Q: What is the target?

A: It is a DUF6998 domain-containing protein from an Altiarchaeales archaeon, possibly a single domain of it. The binding site is a surface of helices and neighbouring loops.

Q: The target sequence is: MESKQSIQKTFNEAQKQIKKLWKIQNKLSKLTTEKGDPYNRSLRILPDFVEAYACDRFNLKLSKNRNEPGYDCIDDDNKKYQIKYTVLKSKNGKERFSSYINNLKLDKFDYLIIVILNEKYEIKEVYKIPSNDLRNKKLYKFLSKDETTFKIGQAIEELRSSEYKVKR

The starting design, a minibinder, is: GSRSEEKRELMRELARTLVTMFSMARSGSLSEHMAETQLRLFRKFGGRYREEILSALKDEEERRAFEEAAKAVEEILS

Structure prediction before any mutation:
């Protein structure tokens, strides 16, 4: 298994090419934004990348059947993990937290991994939360009534001081 | 540069970036999961923009490199 240092080095090396893809996509979008051009729409880059990072970081294996609802990865003890991410934006030198974590099915996973990246696609913060703790008093107030949405923007200050924060 | 030529230049840059990602994924320098991710992104972008890439590449060696990588990616990921 790769060490934490190796995982970070691997992510950084891959990140250089991801940044190039992102820049190219942005330039294409500017050239084609006037209307109706099929190349105007962004292709998703970060979900695949973040899943790979999480699997390396937490020694997980990607589910072969990606159509299975409610989780992305499993560990050696058959615990199921849902991987989510958000991008932290800076406005006027202040952090902007407006994102929700959506499409949760709390009965389908044992752990939620939240990866927070900055606008340069650098990983800044990682949280590992047992699914049961999303329902309890600590985090319940940040969960929607139908339990499909976690209000990460409201929760972040409490998460930063919590046991759920994953150390570097 | 006209908008059309600027777009063609971006397609050439895209092709080179994708071929680099393929080479990195095959070099052994990345973890298994990161290597797979680079190949999946190659398939996604290389597939979406395939015709534009091939039309923009004038160098036969670059066209061959892209097409060989694309074929390899499909074989690896299938």
């Amino acid at each position: 298994m790769e060490s934490k240092q190796s995982i970070q080095k691997t992510f950084n090396e891959a990140q250089k090419q991801i940044k190039k893809l992102w820049k190219i996509q942005n330039k294409l979008s500017k050239l084609t934004t006037e209307k109706g051009d099929p190349y105007n729409r962004s292709l998703r880059i970060l979900p695949d990348f973040v899943e790979a990072y999480a699997c390396d970081r937490f020694n997980l294996k990607l589910s072969k059947n990606r159509n299975e609802p409610g989780y992305d990865c499993i560990d050696d003890d058959n615990k199921k993990y849902q991987i989510k991410y958000t991008v932290l934006k800076s406005k006027n030198g202040k952090e902007r937290f407006s994102s929700y974590i959506n499409n949760l099915k709390l009965d389908k996973f044992d752990y939620l991994i939240i990866v927070i990246l900055n606008e340069k696609y650098e990983i800044k913060e990682v949280y590992k939360i047992p699914s049961n703790d999303l329902r309890n008093k600590k985090l319940y107030k940040f969960l929607s009534k139908d339990e499909t949405t976690f209000k990460i923007g409201q929760a972040i200050e409490e998460l930063r001081s919590s046991e759920y924060k994953v150390k570097r | 540069g006209s908008r059309s030529e600027e777009k063609r230049e971006l397609m050439r840059e895209l092709a080179r970036t994708l071929v680099t990602m393929f080479s990195m994924a095959r070099s052994g320098s990345l973890s298994e999961h990161m290597a797979e991710t680079q190949l999946r992104l190659f398939r996604k972008f290389g597939g979406r923009y395939r015709e534009e890439i091939l039309s923009a590449l004038k160098d036969e060696e670059e066209r061959r490199a892209f097409e060989e990588a694309a074929k390899a990616v499909e074989e690896i990921l299938s």

How do they fit together?

A: The binder lays two helices across the site, the first along target Gln17, Leu21, Ile24 and Leu28, the second past Asp56, Ala52 and Leu43. All structures and outcomes here are computed, with nothing measured in a laboratory.

Q: The first round changes the binder's leucine 10 to aspartate and lysine 44 to phenylalanine. Leu10 rests on target Lys27 and Leu28, while Lys44 touches Leu43, hydrogen-bonds to the Arg44 backbone and forms a salt bridge with Asp48. What happens?

A: The design comes out far behind in the prediction, so both are dropped. No reliable binding arrangement emerges. A charge in a greasy patch or the missing salt bridge could each be responsible.

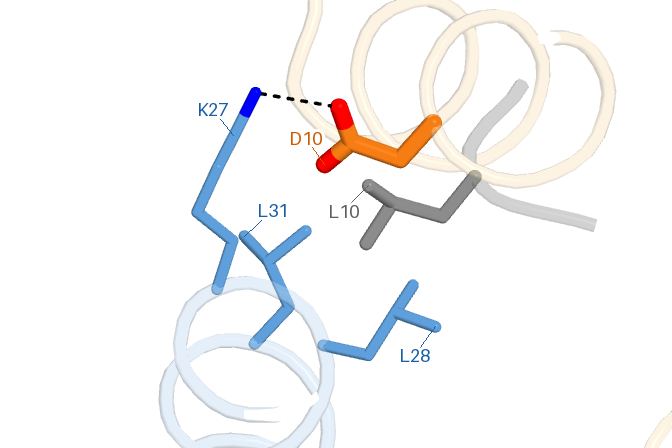
Leucine 10 to aspartate near target Lys27, Leu28 and Leu31, with the old side chain gray, the new one orange and target residues blue. Each close-up shows one of several predicted models, with close polar atoms joined by dashes; only those that persist from model to model count as bonds in the text.

Q: What about glutamine 38 to phenylalanine? Gln38 only grazes target Ala14 and Gln17.

A: This is predicted to improve binding and becomes the best design so far. Phe38 sits against target Ala14, Gln17 and Ile18, probably covering nonpolar surface that glutamine leaves unused.

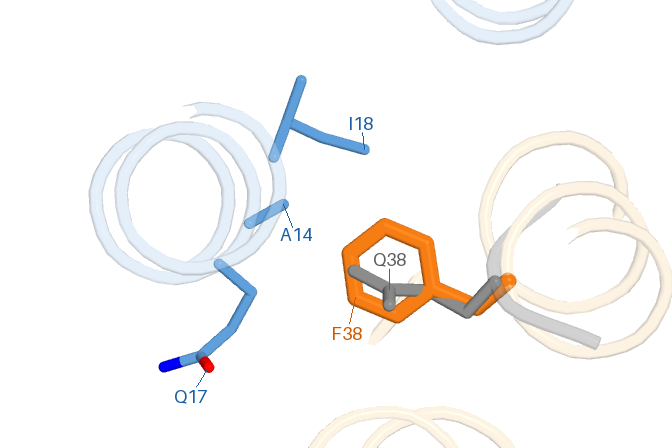
Glutamine 38 to phenylalanine, beside target Ala14, Gln17 and Ile18.

Q: And phenylalanine 38 to leucine, replacing the ring that lies on those target residues?

A: It ranks lower, so Phe38 stays. Leucine reaches only target Ile18. Being hydrophobic seems insufficient here without the breadth to span the patch.

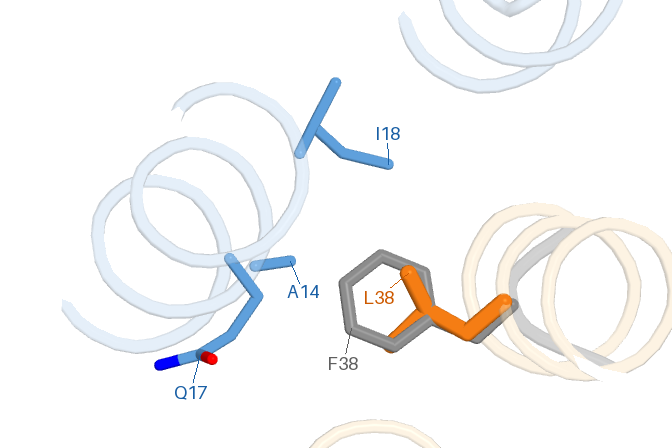
Phenylalanine 38 to leucine, with target Ala14, Gln17 and Ile18.

Q: Next is arginine 3 to glutamine. Arg3 brushes target Lys30, Leu31 and Thr32.

A: The prediction is about level, and Arg3 remains. Gln3 touches target Leu31 and hydrogen-bonds to Thr32, but a bond at this edge of the interface may be worth little more than one to water.

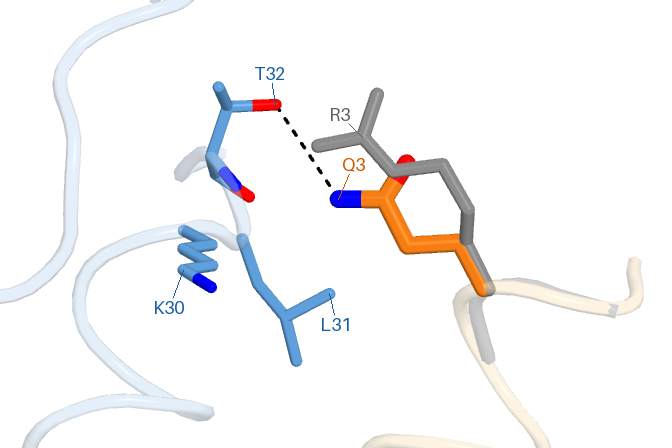
Arginine 3 to glutamine, near target Lys30, Leu31 and Thr32.

Q: How about glutamate 13 to aspartate with histidine 33 to phenylalanine? Glu13 leans on target Ile24. His33 contacts Ala52, Cys55 and Lys61 and hydrogen-bonds to the Leu60 backbone.

A: The pair gives a poorer predicted binder and is discarded. Asp13 still meets target Ile24. Phe33 lies against Glu51, Ala52, Cys55 and Leu62, but its ring cannot make the backbone hydrogen bond. That is a plausible cost, though the shorter side chain at 13 may contribute.

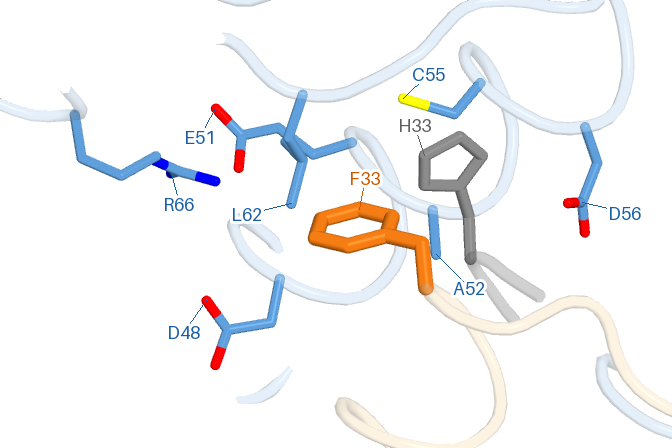
Histidine 33 to phenylalanine, among target residues including Glu51, Ala52, Cys55 and Leu62.

Q: Now serine 29 to alanine and phenylalanine 45 to tyrosine. Ser29, in the binder's loop, skims target Thr10, and Phe45 nestles among Leu21, Gln25, Leu43 and Ile45.

A: The predicted effect is negative, and neither is kept. The Ala29 backbone hydrogen-bonds to target Thr10, and Tyr45 bonds to Gln25 while keeping its nonpolar neighbours. However, binder Lys44 loses its bond to the target Arg44 backbone. The added hydroxyl may sit awkwardly in a greasy pocket, but the substitutions cannot be judged separately.

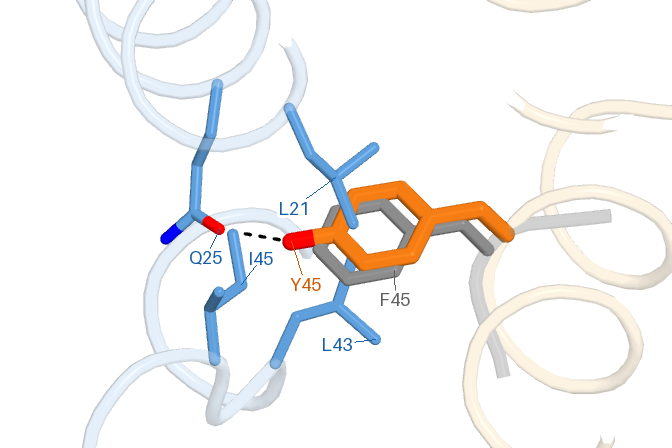
Phenylalanine 45 to tyrosine, with target Leu21, Gln25, Leu43 and Ile45.

Q: What does glutamate 52 to aspartate do? In the best design so far, Glu52 has no lasting contact with the target.

A: The ranking hardly moves, so Glu52 stays. Asp52 just brushes target Tyr39, which suggests that neither acid contributes much.

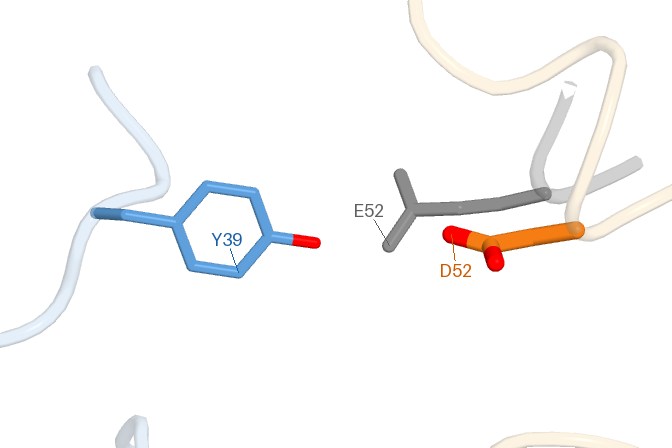
Glutamate 52 to aspartate, near target Tyr39.

Q: And glutamate 6 to proline? Glu6 rests on target Leu31.

A: The predicted effect is neutral, and proline is not adopted. Pro6 makes no stable target contact. Proline often disrupts helices, but may be tolerated this close to the start of one.

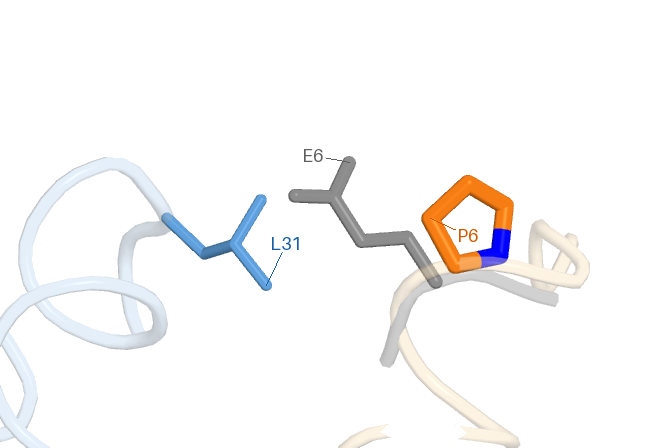
Glutamate 6 to proline, near target Leu31.

Q: Back in the binder's loop, what of leucine 30 to isoleucine? Leu30 lightly touches target Thr10 and Ala14.

A: It ranks about the same, leaving Leu30 in place. Ile30 settles on target Thr10, while binder His33 loses touch with target Lys61. The two similar side chains appear interchangeable here.

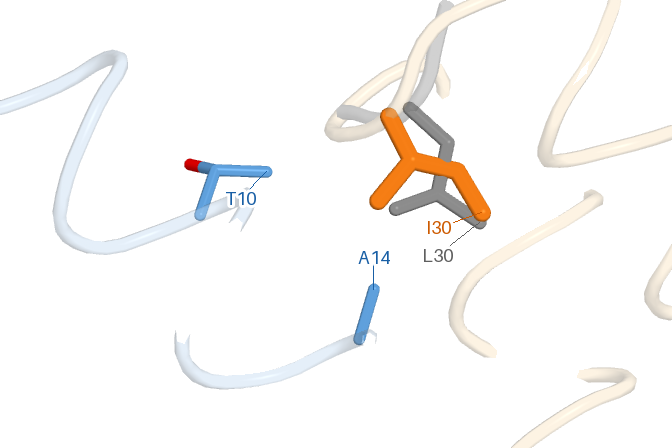
Leucine 30 to isoleucine, beside target Thr10 and Ala14.

Q: This round combines histidine 33 to asparagine and methionine 34 to phenylalanine. His33 touches target Ala52, Cys55 and Lys61 and bonds to the Leu60 backbone, while Met34 lies on Ala14, Phe49 and Ala52.

A: The design comes out ahead in the prediction, and both are carried forward. Asn33 hydrogen-bonds to target Asp56 and the backbones of Leu60 and Leu62. Phe34 keeps methionine's partners and adds Phe11, Tyr53 and Asp56. Binder Glu32 also gains a salt bridge with target Lys61. An amide suits exposed backbone and a ring suits an aromatic pocket, so either or both may account for the gain.

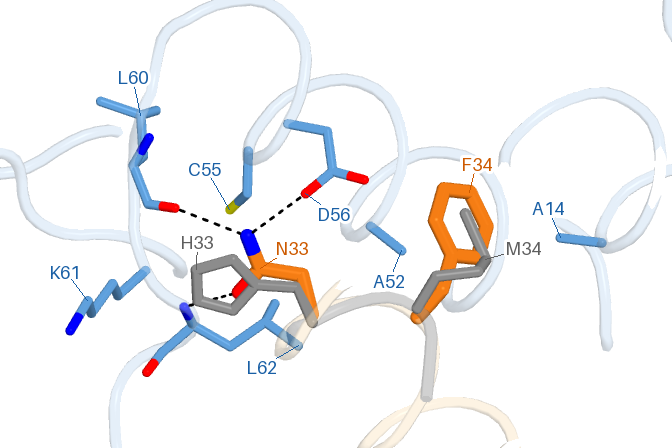
Histidine 33 to asparagine and methionine 34 to phenylalanine, with target residues including Ala14, Ala52, Asp56, Leu60 and Leu62.

Q: Then comes glutamate 32 to asparagine, at the residue making that salt bridge with target Lys61.

A: Predicted binding is essentially unchanged, and Glu32 is retained. Asn32 has no persistent target contact, so the bridge seems to add little, perhaps because water competes for both charges.

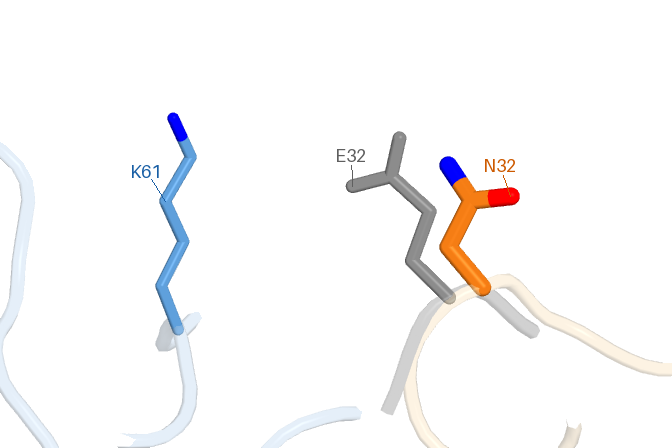
Glutamate 32 to asparagine, near target Lys61.

Q: What about leucine 10 to phenylalanine with phenylalanine 38 to histidine? Leu10 contacts target Lys27 and Leu28, and Phe38 covers Ala14, Gln17 and Ile18.

A: This ranks far lower, and both are rejected. Phe10 extends its contacts to target Leu31, but His38 keeps only Ala14. Binder Thr37 and Leu41 also lose touch with target Ala52 and Asp48, respectively. Reduced coverage at 38 would fit the leucine result there, though the bulkier Phe10 may share the blame.

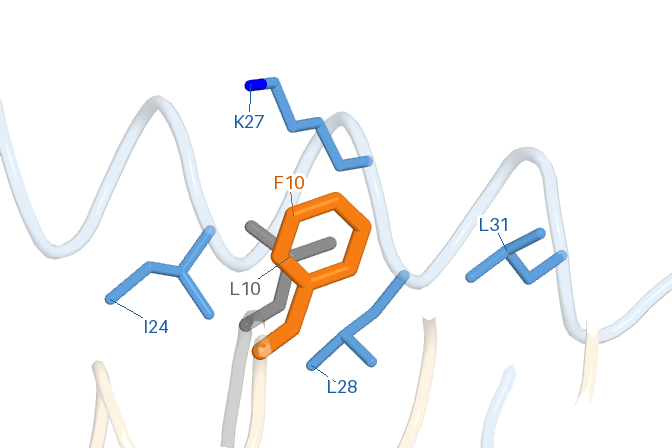
Leucine 10 to phenylalanine, with target Ile24, Lys27, Leu28 and Leu31.

Q: How does glutamate 36 to leucine fare? Glu36 lies against target Leu62.

A: It is a better predicted binder and becomes the best design so far. Leu36 meets the same target residue, and a hydrocarbon side chain is probably a more suitable neighbour for Leu62 than an acid. Binder Arg40 also gains a hydrogen bond to the target Ser63 backbone, and binder Tyr49 touches target Tyr39.

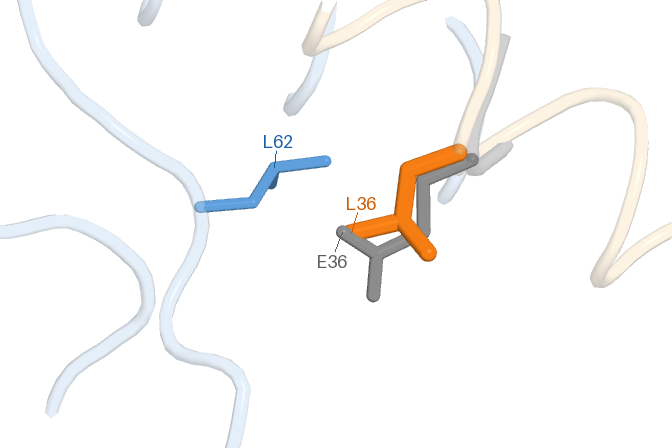
Glutamate 36 to leucine, beside target Leu62.

Q: And phenylalanine 45 to arginine? Phe45 sits among target Leu21, Gln25, Leu43 and Ile45.

A: That is predicted to impair binding, so Phe45 stays. Arg45 retains only target Leu43, and binder Lys44 loses its hold on Leu43 and the Arg44 backbone. Taken with the tyrosine round, this suggests that the pocket prefers a wholly nonpolar ring.

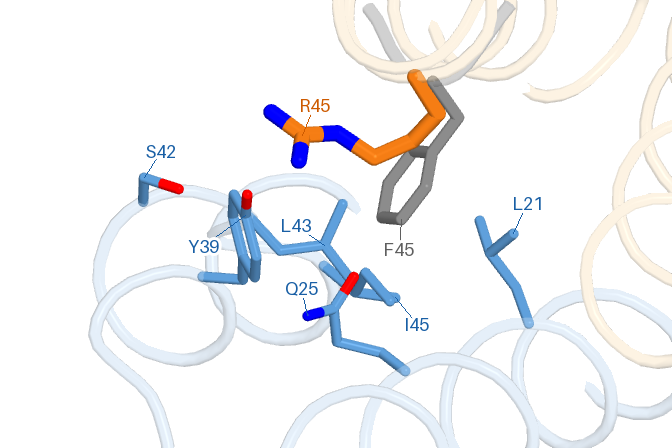
Phenylalanine 45 to arginine, among target residues including Leu21, Gln25, Leu43 and Ile45.

Q: What follows from glutamate 6 to lysine, reversing the charge on the residue touching target Leu31?

A: It comes out roughly even in the prediction and is not kept. Like proline, Lys6 makes no lasting target contact, so the touch on Leu31 looks dispensable.

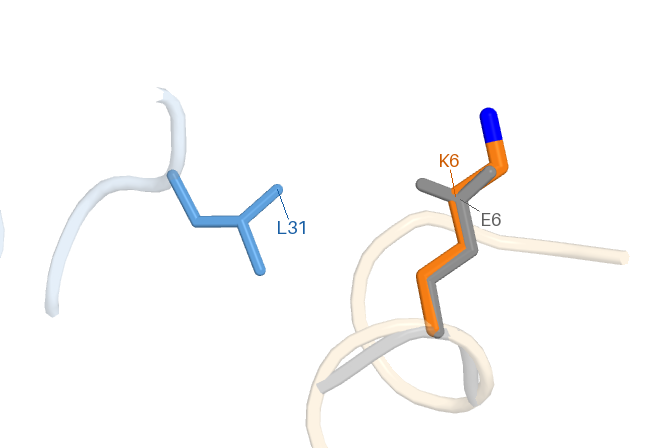
Glutamate 6 to lysine, near target Leu31.

Q: Consider lysine 7 to leucine with lysine 44 to arginine. Lys7 grazes target Leu28, Leu31 and Tyr39. Lys44 touches Leu43, bonds to the Arg44 backbone and pairs with Asp48.

A: The design ranks about level, and neither is adopted. Leu7 rests on target Leu31. The binder's new arginine keeps lysine's interactions but brings its charge close to the target's own Arg44, and binder Tyr49 loses target Tyr39. Small gains and costs may cancel, or neither substitution may matter much.

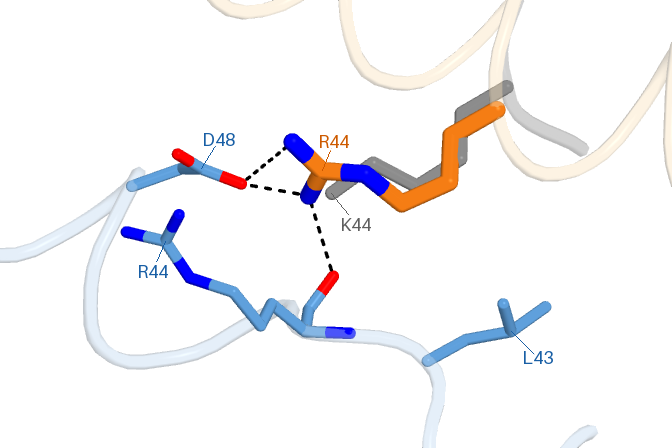
Lysine 44 to arginine, with target Leu43, Arg44 and Asp48.

Q: Which design is best overall?

A: The one carrying glutamine 38 to phenylalanine, histidine 33 to asparagine, methionine 34 to phenylalanine and glutamate 36 to leucine. It is a far better predicted binder than the start, with a confidently modelled interface.

Its sequence is: GSRSEEKRELMRELARTLVTMFSMARSGSLSENFALTFLRLFRKFGGRYREEILSALKDEEERRAFEEAAKAVEEILS

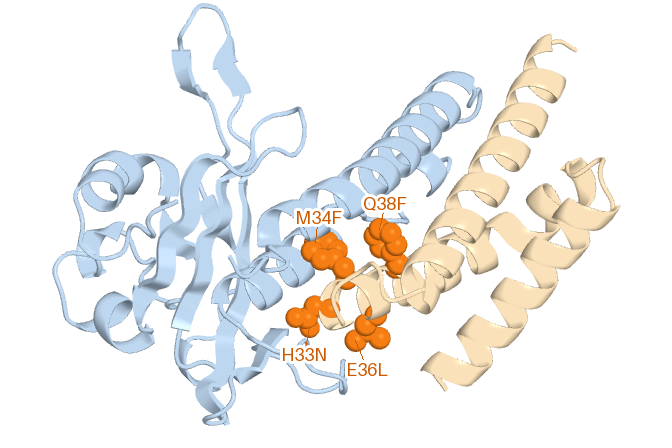
The final complex, with the target pale blue, the binder pale orange and side chains that differ from the start as orange spheres.

Q: What does this target want from a binder?

A: The predictions favor broad nonpolar contact from the binder's second helix: phenylalanine at 38 over target Ala14, Gln17 and Ile18, phenylalanine at 45 against Leu21, Leu43 and Ile45, and leucine at 36 beside Leu62. They also favor, as a pair, a small hydrogen-bonding amide at 33 facing target Asp56 and the loop backbone, and an aromatic ring at 34 against Phe49 and Tyr53.

Leucine at binder position 10 and a positive charge at 44, opposite target Asp48, look worth preserving, although neither is changed alone. Binder positions 3, 6, 30, 32 and 52 tolerate the substitutions tried, with no clear gain.

The predictions argue against smaller or more polar side chains at 38, a charge at 45 and, less certainly, a hydroxyl at 45 or a ring unable to hydrogen-bond at 33. They favor matching each side chain to its patch of the target over simply adding hydrogen bonds or salt bridges at the edges.